# Mutating a minibinder against a DUF4412 domain-containing protein

The target was a DUF4412 domain-containing protein from the Bacteroidota/Chlorobiota group.

Target sequence: MKYITLIIVTLATLFSCSSSEPAINTDSTNKKDFSGKIVYQYDFRDTKSGNNITDQLSGVIGSEQHYFINSNNYKAFDEDGNLVQLYNAESNKYYFPNPNTGKIMEIDASFMMSEIISVTKLEGTETILGKTCKILVVATKTDETTYFYSDEIAVDPSNFSQHKFGGWNEYMKASNGALPLKYILKNEQYTWTSTAVEITRMEIAEEEFVLETILN

Starting binder sequence: DEEEFFRIFMQLKKLLREEDDDEEIEFFQKLFNKLALLANSGDEEAIKEFLEELKEFVENSNNPKVIEYMKRMIEFFKNDPSDFSFLVVFIRR

Backbone model:
């Protein structure tokens, strides 16, 4: 008798507390202060046939990224813990290992390889990791990237206004600083899908984005 | 010599934009993606086929400076394709 009564009261309390979570204010989703880790996993398809070519392209492009960002710096590692990329916002420099030699190379992130011809916000949404994502498309003459993003996971887009490399400034401007939870990059050869499978909020010190600290 | 290639590549990109030739600009963008993949593939047959495609582009170009820079890029890639492996950075996200 005691345990049954206690269980019923406990369940009612938990149900009542969880069901009363108010949608107090959407302004909390516009803080643009995300700091943390996102794990992305890759899938590659042949654009013409639709066949899975992940084994072929993962050896060239990679199979996943462990991506870390504070408000203005980011770094990413592969599944084996090797550095893939590092961006420093103060200098606007992008660092990566030369795949042939292993030495760290740098480029100015103001470098734009492919010109963007359109940025289009689409109607509709997709749910990813329990988050409702908006959709936008960034196109060049040779490829098209469809981005799925939630306003809940965002940084200040002005921090990337000079990051023309990869068209990141245009994406950040259009998404209002939201980080992708998924993208689909399509060109004549392959269709590359990257999907977030884990998001972890954490404080990351600015020192953790310094190349010397990472290489130690 | 990645720095010399990058300088030549930037000059070629600038010249193509000055011409405002959409077909040449589109080919240049496709060229870059193919270079990045081929430099990291080790596929000798695909590299041979791509070199023939580049030679056809040069033969059909009307701009002497574009022809000059394209011929220099072809020579660099033919001599040591692995020098271009770093281009994969431009197709990663």
């Amino acid at each position: 008798m005691k345990y049954i009564t206690l269980i019923i009261v406990t369940l009612a309390t938990l149900f009542s507390c969880s069901s009363s979570e108010p949608a107090i204010n959407t302004d909390s989703t516009n803080k643009k202060d995300f700091s943390g880790k996102i794990v992305y996993q890759y899938d590659f398809r042949d654009t013409k046939s639709g066949n899975n070519i992940t084994d072929q392209l993962s050896g060239v492009i990679g199979s996943e990224q462990h991506y870390f960002i504070n408000s203005n710096n980011y770094k990413a590692f592969d599944e084996d813990g090797n550095l893939v990329q590092l961006y420093n916002a103060e200098s606007n420099k992008y660092y990566f290992p030369n795949p042939n030699t292993g030495k760290i190379m740098e480029i100015d992130a103001s470098f734009m390889m492919s010109e963007i011809i359109s940025v289009t916000k689409l109607e509709g949404t997709e749910t990813i990791l329990g988050k409702t994502c908006k959709i936008l498309v960034v196109a060049t003459k040779t490829d098209e990237t469809t981005y799925f993003y939630s306003d809940e996971i965002a940084v200040d887009p002005s921090n990337f206004s000079q990051h023309k490399f990869g068209g990141w400034n245009e994406y950040m401007k259009a998404s209002n600083g939201a980080l992708p939870l998924k993208y689909i990059l399509k060109n004549e050869q392959y269709t590359w899908t990257s999907t977030a499978v884990e998001i972890t909020r954490m404080e990351i010190a600015e020192e953790e984005f310094v190349l010397e600290t990472i290489l130690n | 010599d990645e720095e010399e290639f990058f300088r030549i590549f930037m000059q070629l990109k600038k010249l193509l934009r000055e011409e405002d030739d959409d077909e040449e600009i589109e080919f240049f963008q496709k060229l870059f993606n193919k270079l990045a993949l081929l430099a990291n593939s080790g596929d000798e047959e695909a590299i041979k086929e791509f070199l023939e495609e580049l030679k056809e582009f040069v033969e059909n170009s009307n701009n002497p400076k574009v022809i000059e820079y394209m011929k220099r890029m072809i020579e660099f890639f033919k001599n040591d394709p692995s020098d271009f492996s770093f281009l994969v950075v431009f197709i990663r996200r």

All structures and outcomes described here were predicted by computation, and none was measured in an experiment.

## Trial 1: R17->Q + R93->N

Binder R17, in helix 1, formed a salt bridge with target E115. The binder's C-terminal R93 lay against target Y183 and W192, and its backbone hydrogen-bonded to target Q65 and Q85.

The double mutant ranked worse, and the starting design remained the template. Q17 hydrogen-bonded to the backbone of target M112, while N93 touched and hydrogen-bonded to target Y94. These neutral amides probably did not make up for the lost arginine contacts, although their effects could not be separated.

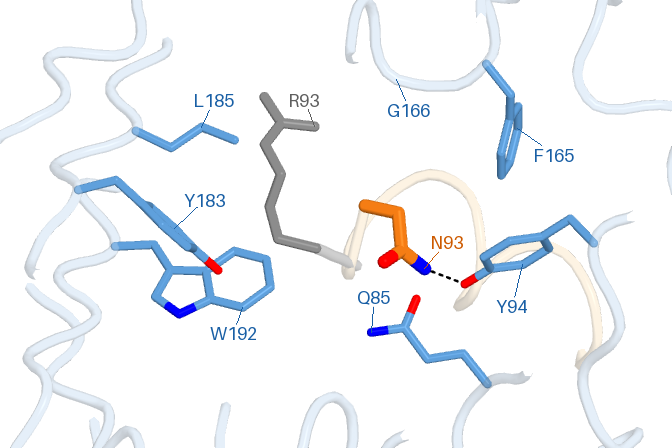
R93->N with target Q85, Y94, Y183 and W192; close-ups show the old side chain in gray, the new one in orange and target residues in blue. Each close-up shows one of several predicted models, with close polar atoms joined by dashes; the text counts only contacts that most of the models share.

## Trial 2: K30->Y

In binder helix 2, K30 touched target T142 and paired with the carboxylate of target E188.

Predicted binding was essentially unchanged, so the template was retained. Y30 rested on target Q189, binder E26 reached target T142, and binder V88 reached target I61. The added packing may have offset the loss of the salt bridges made by binder K30 and R17.

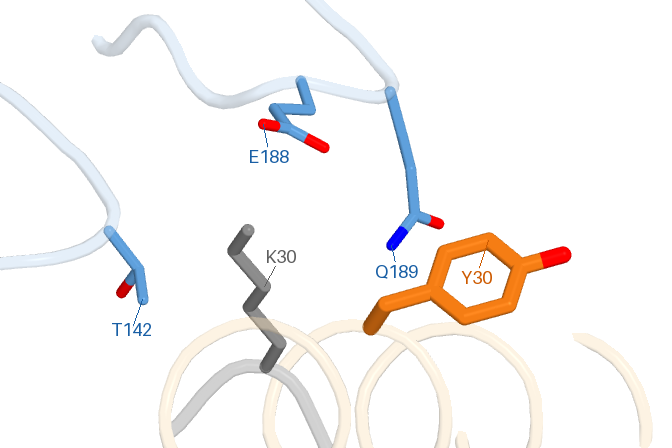
K30->Y with target T142, E188 and Q189.

## Trial 3: N40->W + R93->Y

N40, in a binder loop, contacted target V60, while R93 engaged target Q65, Q85, Y183 and W192.

The pair was computed to be strongly unfavorable and was discarded. The binder could not be placed reliably on the target, so no contacts explained the result. Two rigid aromatic groups may have been hard to accommodate, but neither could be singled out.

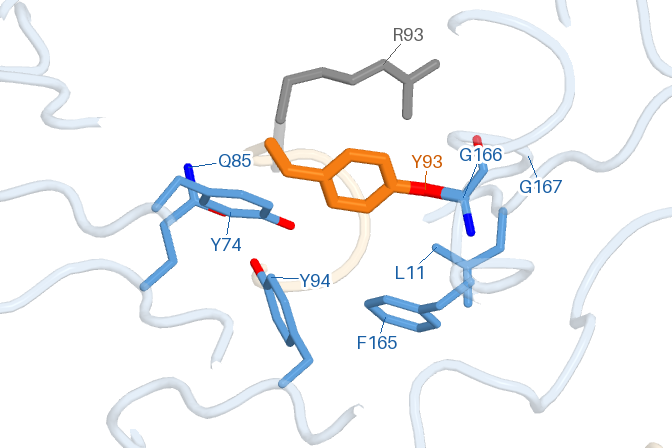
R93->Y with target Y74, Q85, Y94 and F165.

## Trial 4: E2->D + F90->W

Binder E2, in helix 1, hydrogen-bonded to target N98. F90, in helix 5, sat in a hydrophobic patch formed by target I107, F111, M113 and F165.

The variant ranked about level with the template and was not adopted. D2 kept the hydrogen bond, and W90 touched the same patch except for I107. Helix 1 gained contacts through E3 and F6 but lost the R17 salt bridge. Each mutation preserved its chemical class, which probably made the pair tolerable.

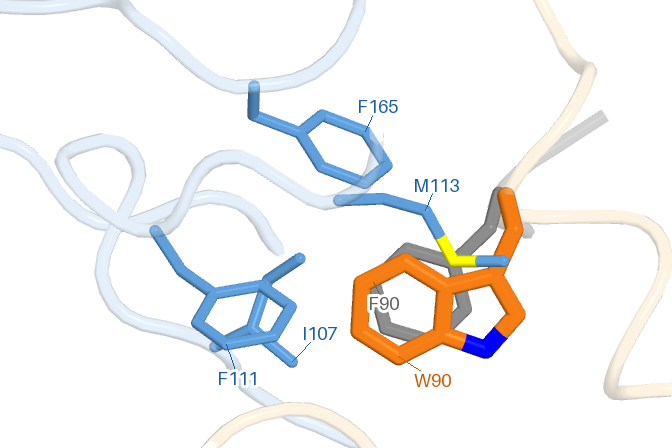
F90->W with target I107, F111, M113 and F165.

## Trial 5: E2->L

Leucine replaced binder E2, the hydrogen-bonding partner of target N98.

Predicted binding was reduced, and E2 was retained. No dependable binding geometry emerged. Since aspartate had been tolerated in trial 4, this position may favor a polar or acidic group, which leucine cannot supply.

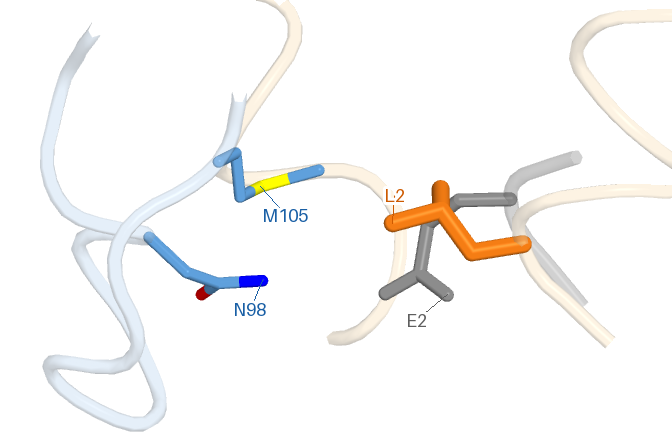
E2->L with target N98 and M105.

## Trial 6: I91->Q

I91, in binder helix 5, made a hydrophobic contact with target I61.

The mutant was superior by the score and became the template. The binder shifted on the target, bringing Q91 against target L185 and W192. In helix 1, E3 reached target K103, and F6 met target F96 and M105. Binder K13 lost its hydrogen bond to target M112, R17 its salt bridge, and F32 its contact with target M113. Glutamine is longer and more flexible than isoleucine, and the gain probably reflected a better seating of the whole binder.

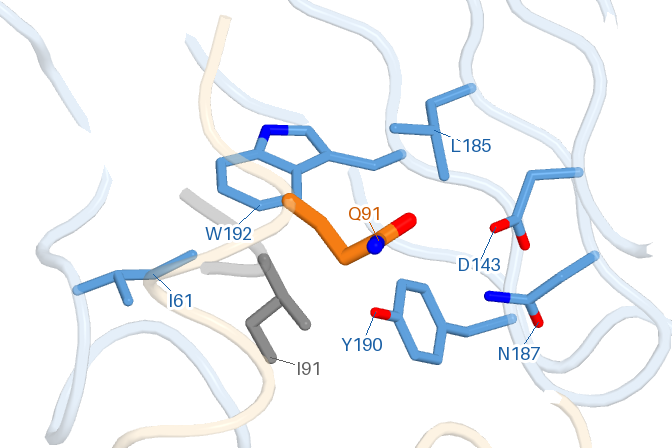
I91->Q with target I61, L185, Y190 and W192.

## Trial 7: F86->I

In the new template, F86 of binder helix 5 leaned on target P99.

The mutation was computed to be roughly neutral and was not carried forward. I86 touched target F96 and P99, and binder V89 also reached P99. A branched aliphatic group apparently covered this nonpolar surface about as well as a ring.

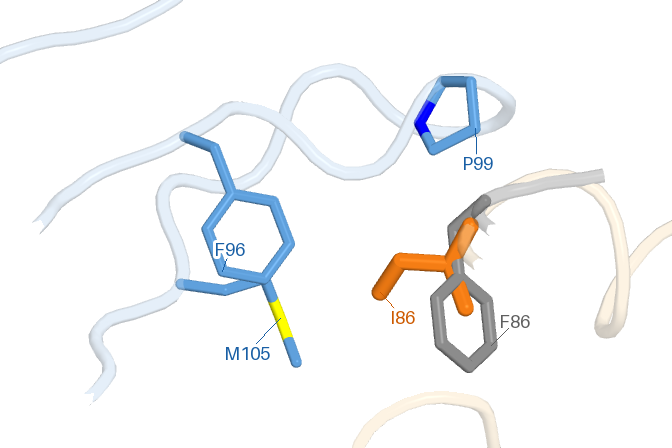
F86->I with target F96, P99 and M105.

## Trial 8: R93->D

Binder R93 now hydrogen-bonded to target T145 and Y147 and lay along target Y147 and Y183. Its backbone also bonded to Y183.

Aspartate ranked far worse and was rejected. The model gave no trustworthy arrangement of the complex. A short, negatively charged side chain beside the terminal carboxylate was plausibly a poor match for this largely aromatic site.

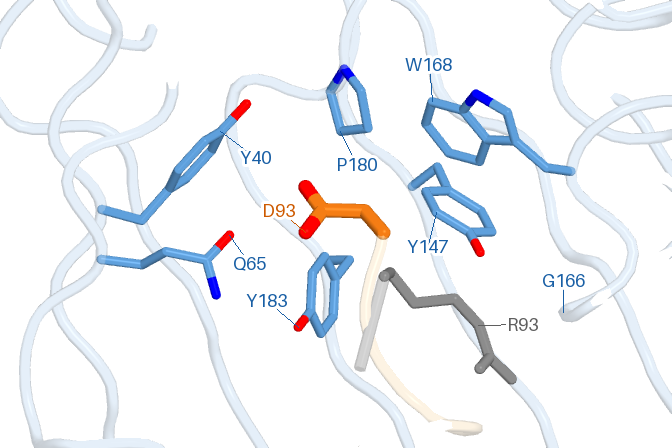
R93->D with target Y147, G166, W168 and Y183.

## Trial 9: N40->Y

Binder N40 touched target L57, and its backbone hydrogen-bonded to target Q56.

The mutant was inferior by the score, leaving the template as it was. Y40 lay against target Q56 and V60 without that hydrogen bond. Farther away, binder F90 lost contact with target F96 and I107, and binder S82 lost its bond to target N100. Fitting a large ring at the loop may have disturbed the rest of the interface, a reading compatible with trial 3.

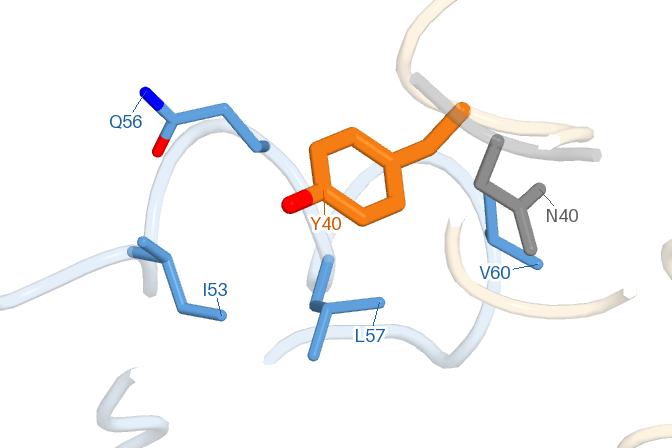
N40->Y with target I53, Q56, L57 and V60.

## Trial 10: R93->Y

Tyrosine, now as a single mutation, replaced the binder arginine that engaged target T145, Y147 and Y183.

The change was computed to be unfavorable and was dropped. Y93 hydrogen-bonded to target Y147 and touched Y147, G166 and W168, but no longer engaged T145 or Y183. Binder N40 also lost its bond to target Q56, and binder R92 its contact with target Q85. The ring seemed to fit only at a cost to other interactions.

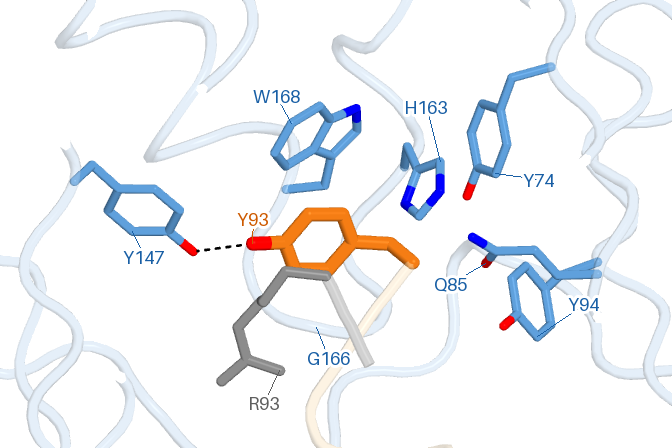
R93->Y with target Y147, G166 and W168.

## Trial 11: K34->Y + Q91->K

K34, in binder helix 2, contacted target Q189, while Q91 rested on target L185 and W192.

Predicted binding was greatly reduced, and neither mutation was kept. The binder's placement was too uncertain for contacts to be assigned. Partly burying a lysine charge against leucine and tryptophan could have been costly, although Y34 might also have been responsible.

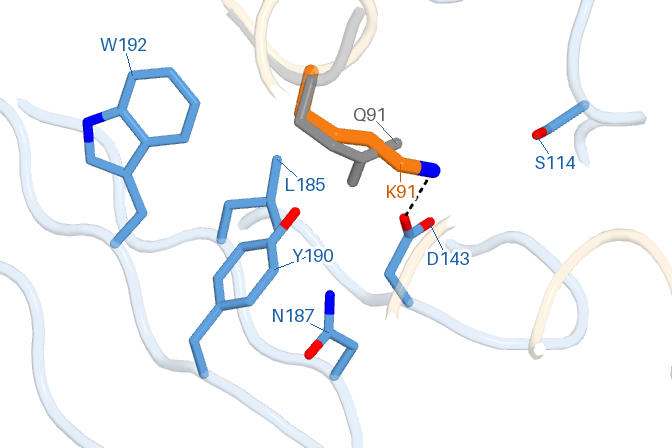
Q91->K with target D143, L185, Y190 and W192.

## Trial 12: R93->N

Asparagine, previously paired with R17->Q, was tried alone in the Q91 template, where binder R93 contacted target T145, Y147 and Y183.

This variant was far inferior by the score and was set aside. With no reliable model of the complex, the cause remained unclear. Asparagine is uncharged, so negative charge alone was unlikely to explain trial 8. Short polar side chains may simply have suited this site poorly.

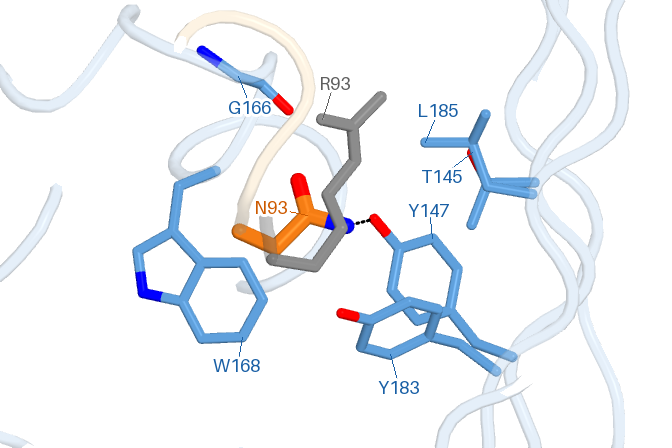
R93->N with target T145, Y147, W168 and Y183.

## Trial 13: V88->I

V88, in binder helix 5, occupied a hydrophobic site lined by target I61, Y190 and W192.

Predicted binding was improved, and I88 joined Q91 in the template. Isoleucine kept those contacts and also reached target F44, although binder N40 lost its bond to target Q56. The extra methylene probably filled spare room while preserving valine's branched shape.

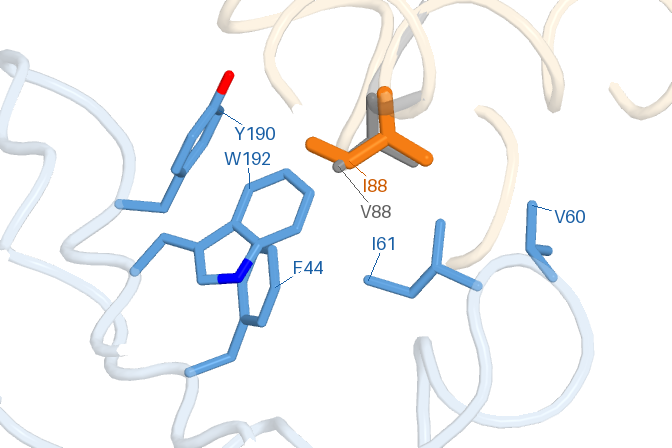
V88->I with target F44, I61, Y190 and W192.

## Trial 14: L37->K + R93->A

L37, in binder helix 2, lay against target Q189 and Y190, with its backbone hydrogen-bonded to target Q56. Binder R93 engaged target T145, Y147, Y183 and L185.

The double mutant ranked better and became the template. K37 kept the backbone bond, formed a salt bridge with target D46, hydrogen-bonded to target Q189 and touched target I53. A93 rested on target W168. Elsewhere, binder R17 hydrogen-bonded to the backbone of target M113, a residue that binder I25 now touched as well.

Lysine offers both a hydrocarbon stem and a charged tip, which plausibly suited this mixed surface. Alanine may have avoided both the polarity of aspartate and asparagine and the bulk of tyrosine. Neither mutation was tested alone, however, so one could have masked a cost of the other.

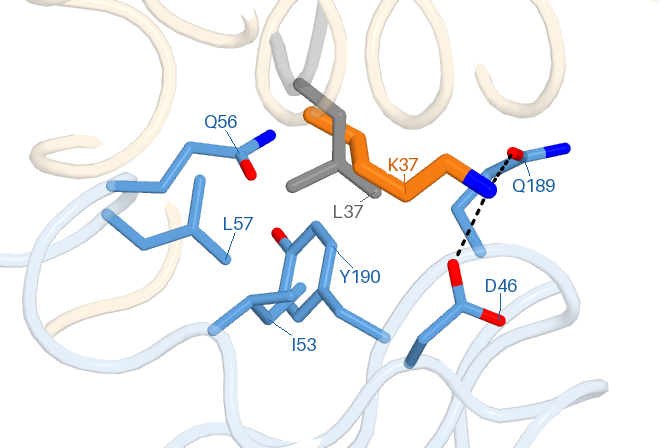
L37->K with target D46, I53, Q56 and Q189.

## Trial 15: K30->R

Binder K30 ran alongside target T142 and E188, forming a salt bridge with the latter.

The ranking was about the same, and lysine stayed. R30 reproduced these contacts, suggesting that the two long, positively charged side chains were interchangeable here.

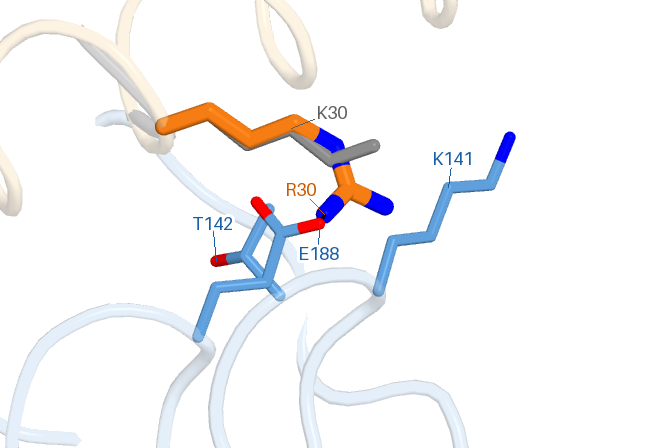
K30->R with target K141, T142 and E188.

## The resulting design and what the predictions favored

The best design carried L37->K + V88->I + I91->Q + R93->A. It ranked far better than the starting binder, and its interface was predicted with confidence.

Final binder sequence: DEEEFFRIFMQLKKLLREEDDDEEIEFFQKLFNKLAKLANSGDEEAIKEFLEELKEFVENSNNPKVIEYMKRMIEFFKNDPSDFSFLIVFQRA

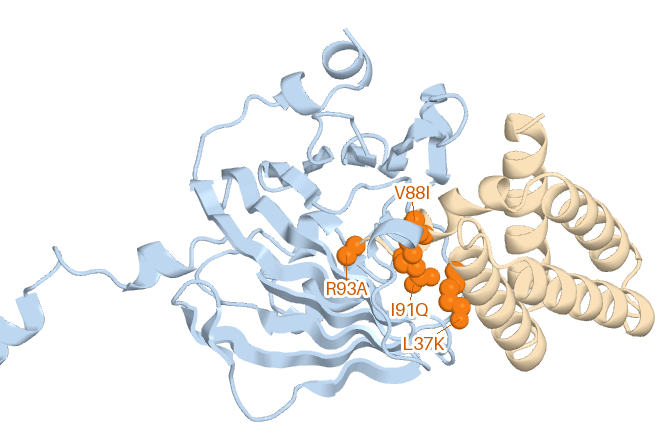
The final complex, with the target in pale blue, the binder in pale orange and side chains that differ from the start as orange spheres.

The predictions favored a largely hydrophobic helix 5 at the heart of the interface. Isoleucine was preferred to valine at binder position 88, against target F44, I61, Y190 and W192. Binder F86 and V89 covered target Y94, F96 and P99, and F90 met target I107 and F165. Isoleucine was tolerated at 86, as was tryptophan at 90 in a double mutant. Position 91 was the exception, favoring neutral glutamine over isoleucine beside target W192.

Helices 1 and 2 added packing and complementary charge. Binder F6 lay on target F96 and M105, while M10, L16, I25 and F32 gathered around target F111 and M113. Binder E3, R17, K30 and K37 paired with target K103, E115, E188 and D46, respectively, although position 30 also accepted tyrosine. K37 and the small A93 were shown to help only as a pair.

The predictions argued against leucine at binder position 2, a large aromatic residue at 40, and the combination of Y34 with K91. At position 93 they disfavored tyrosine and, more strongly, the short polar side chains of aspartate and asparagine.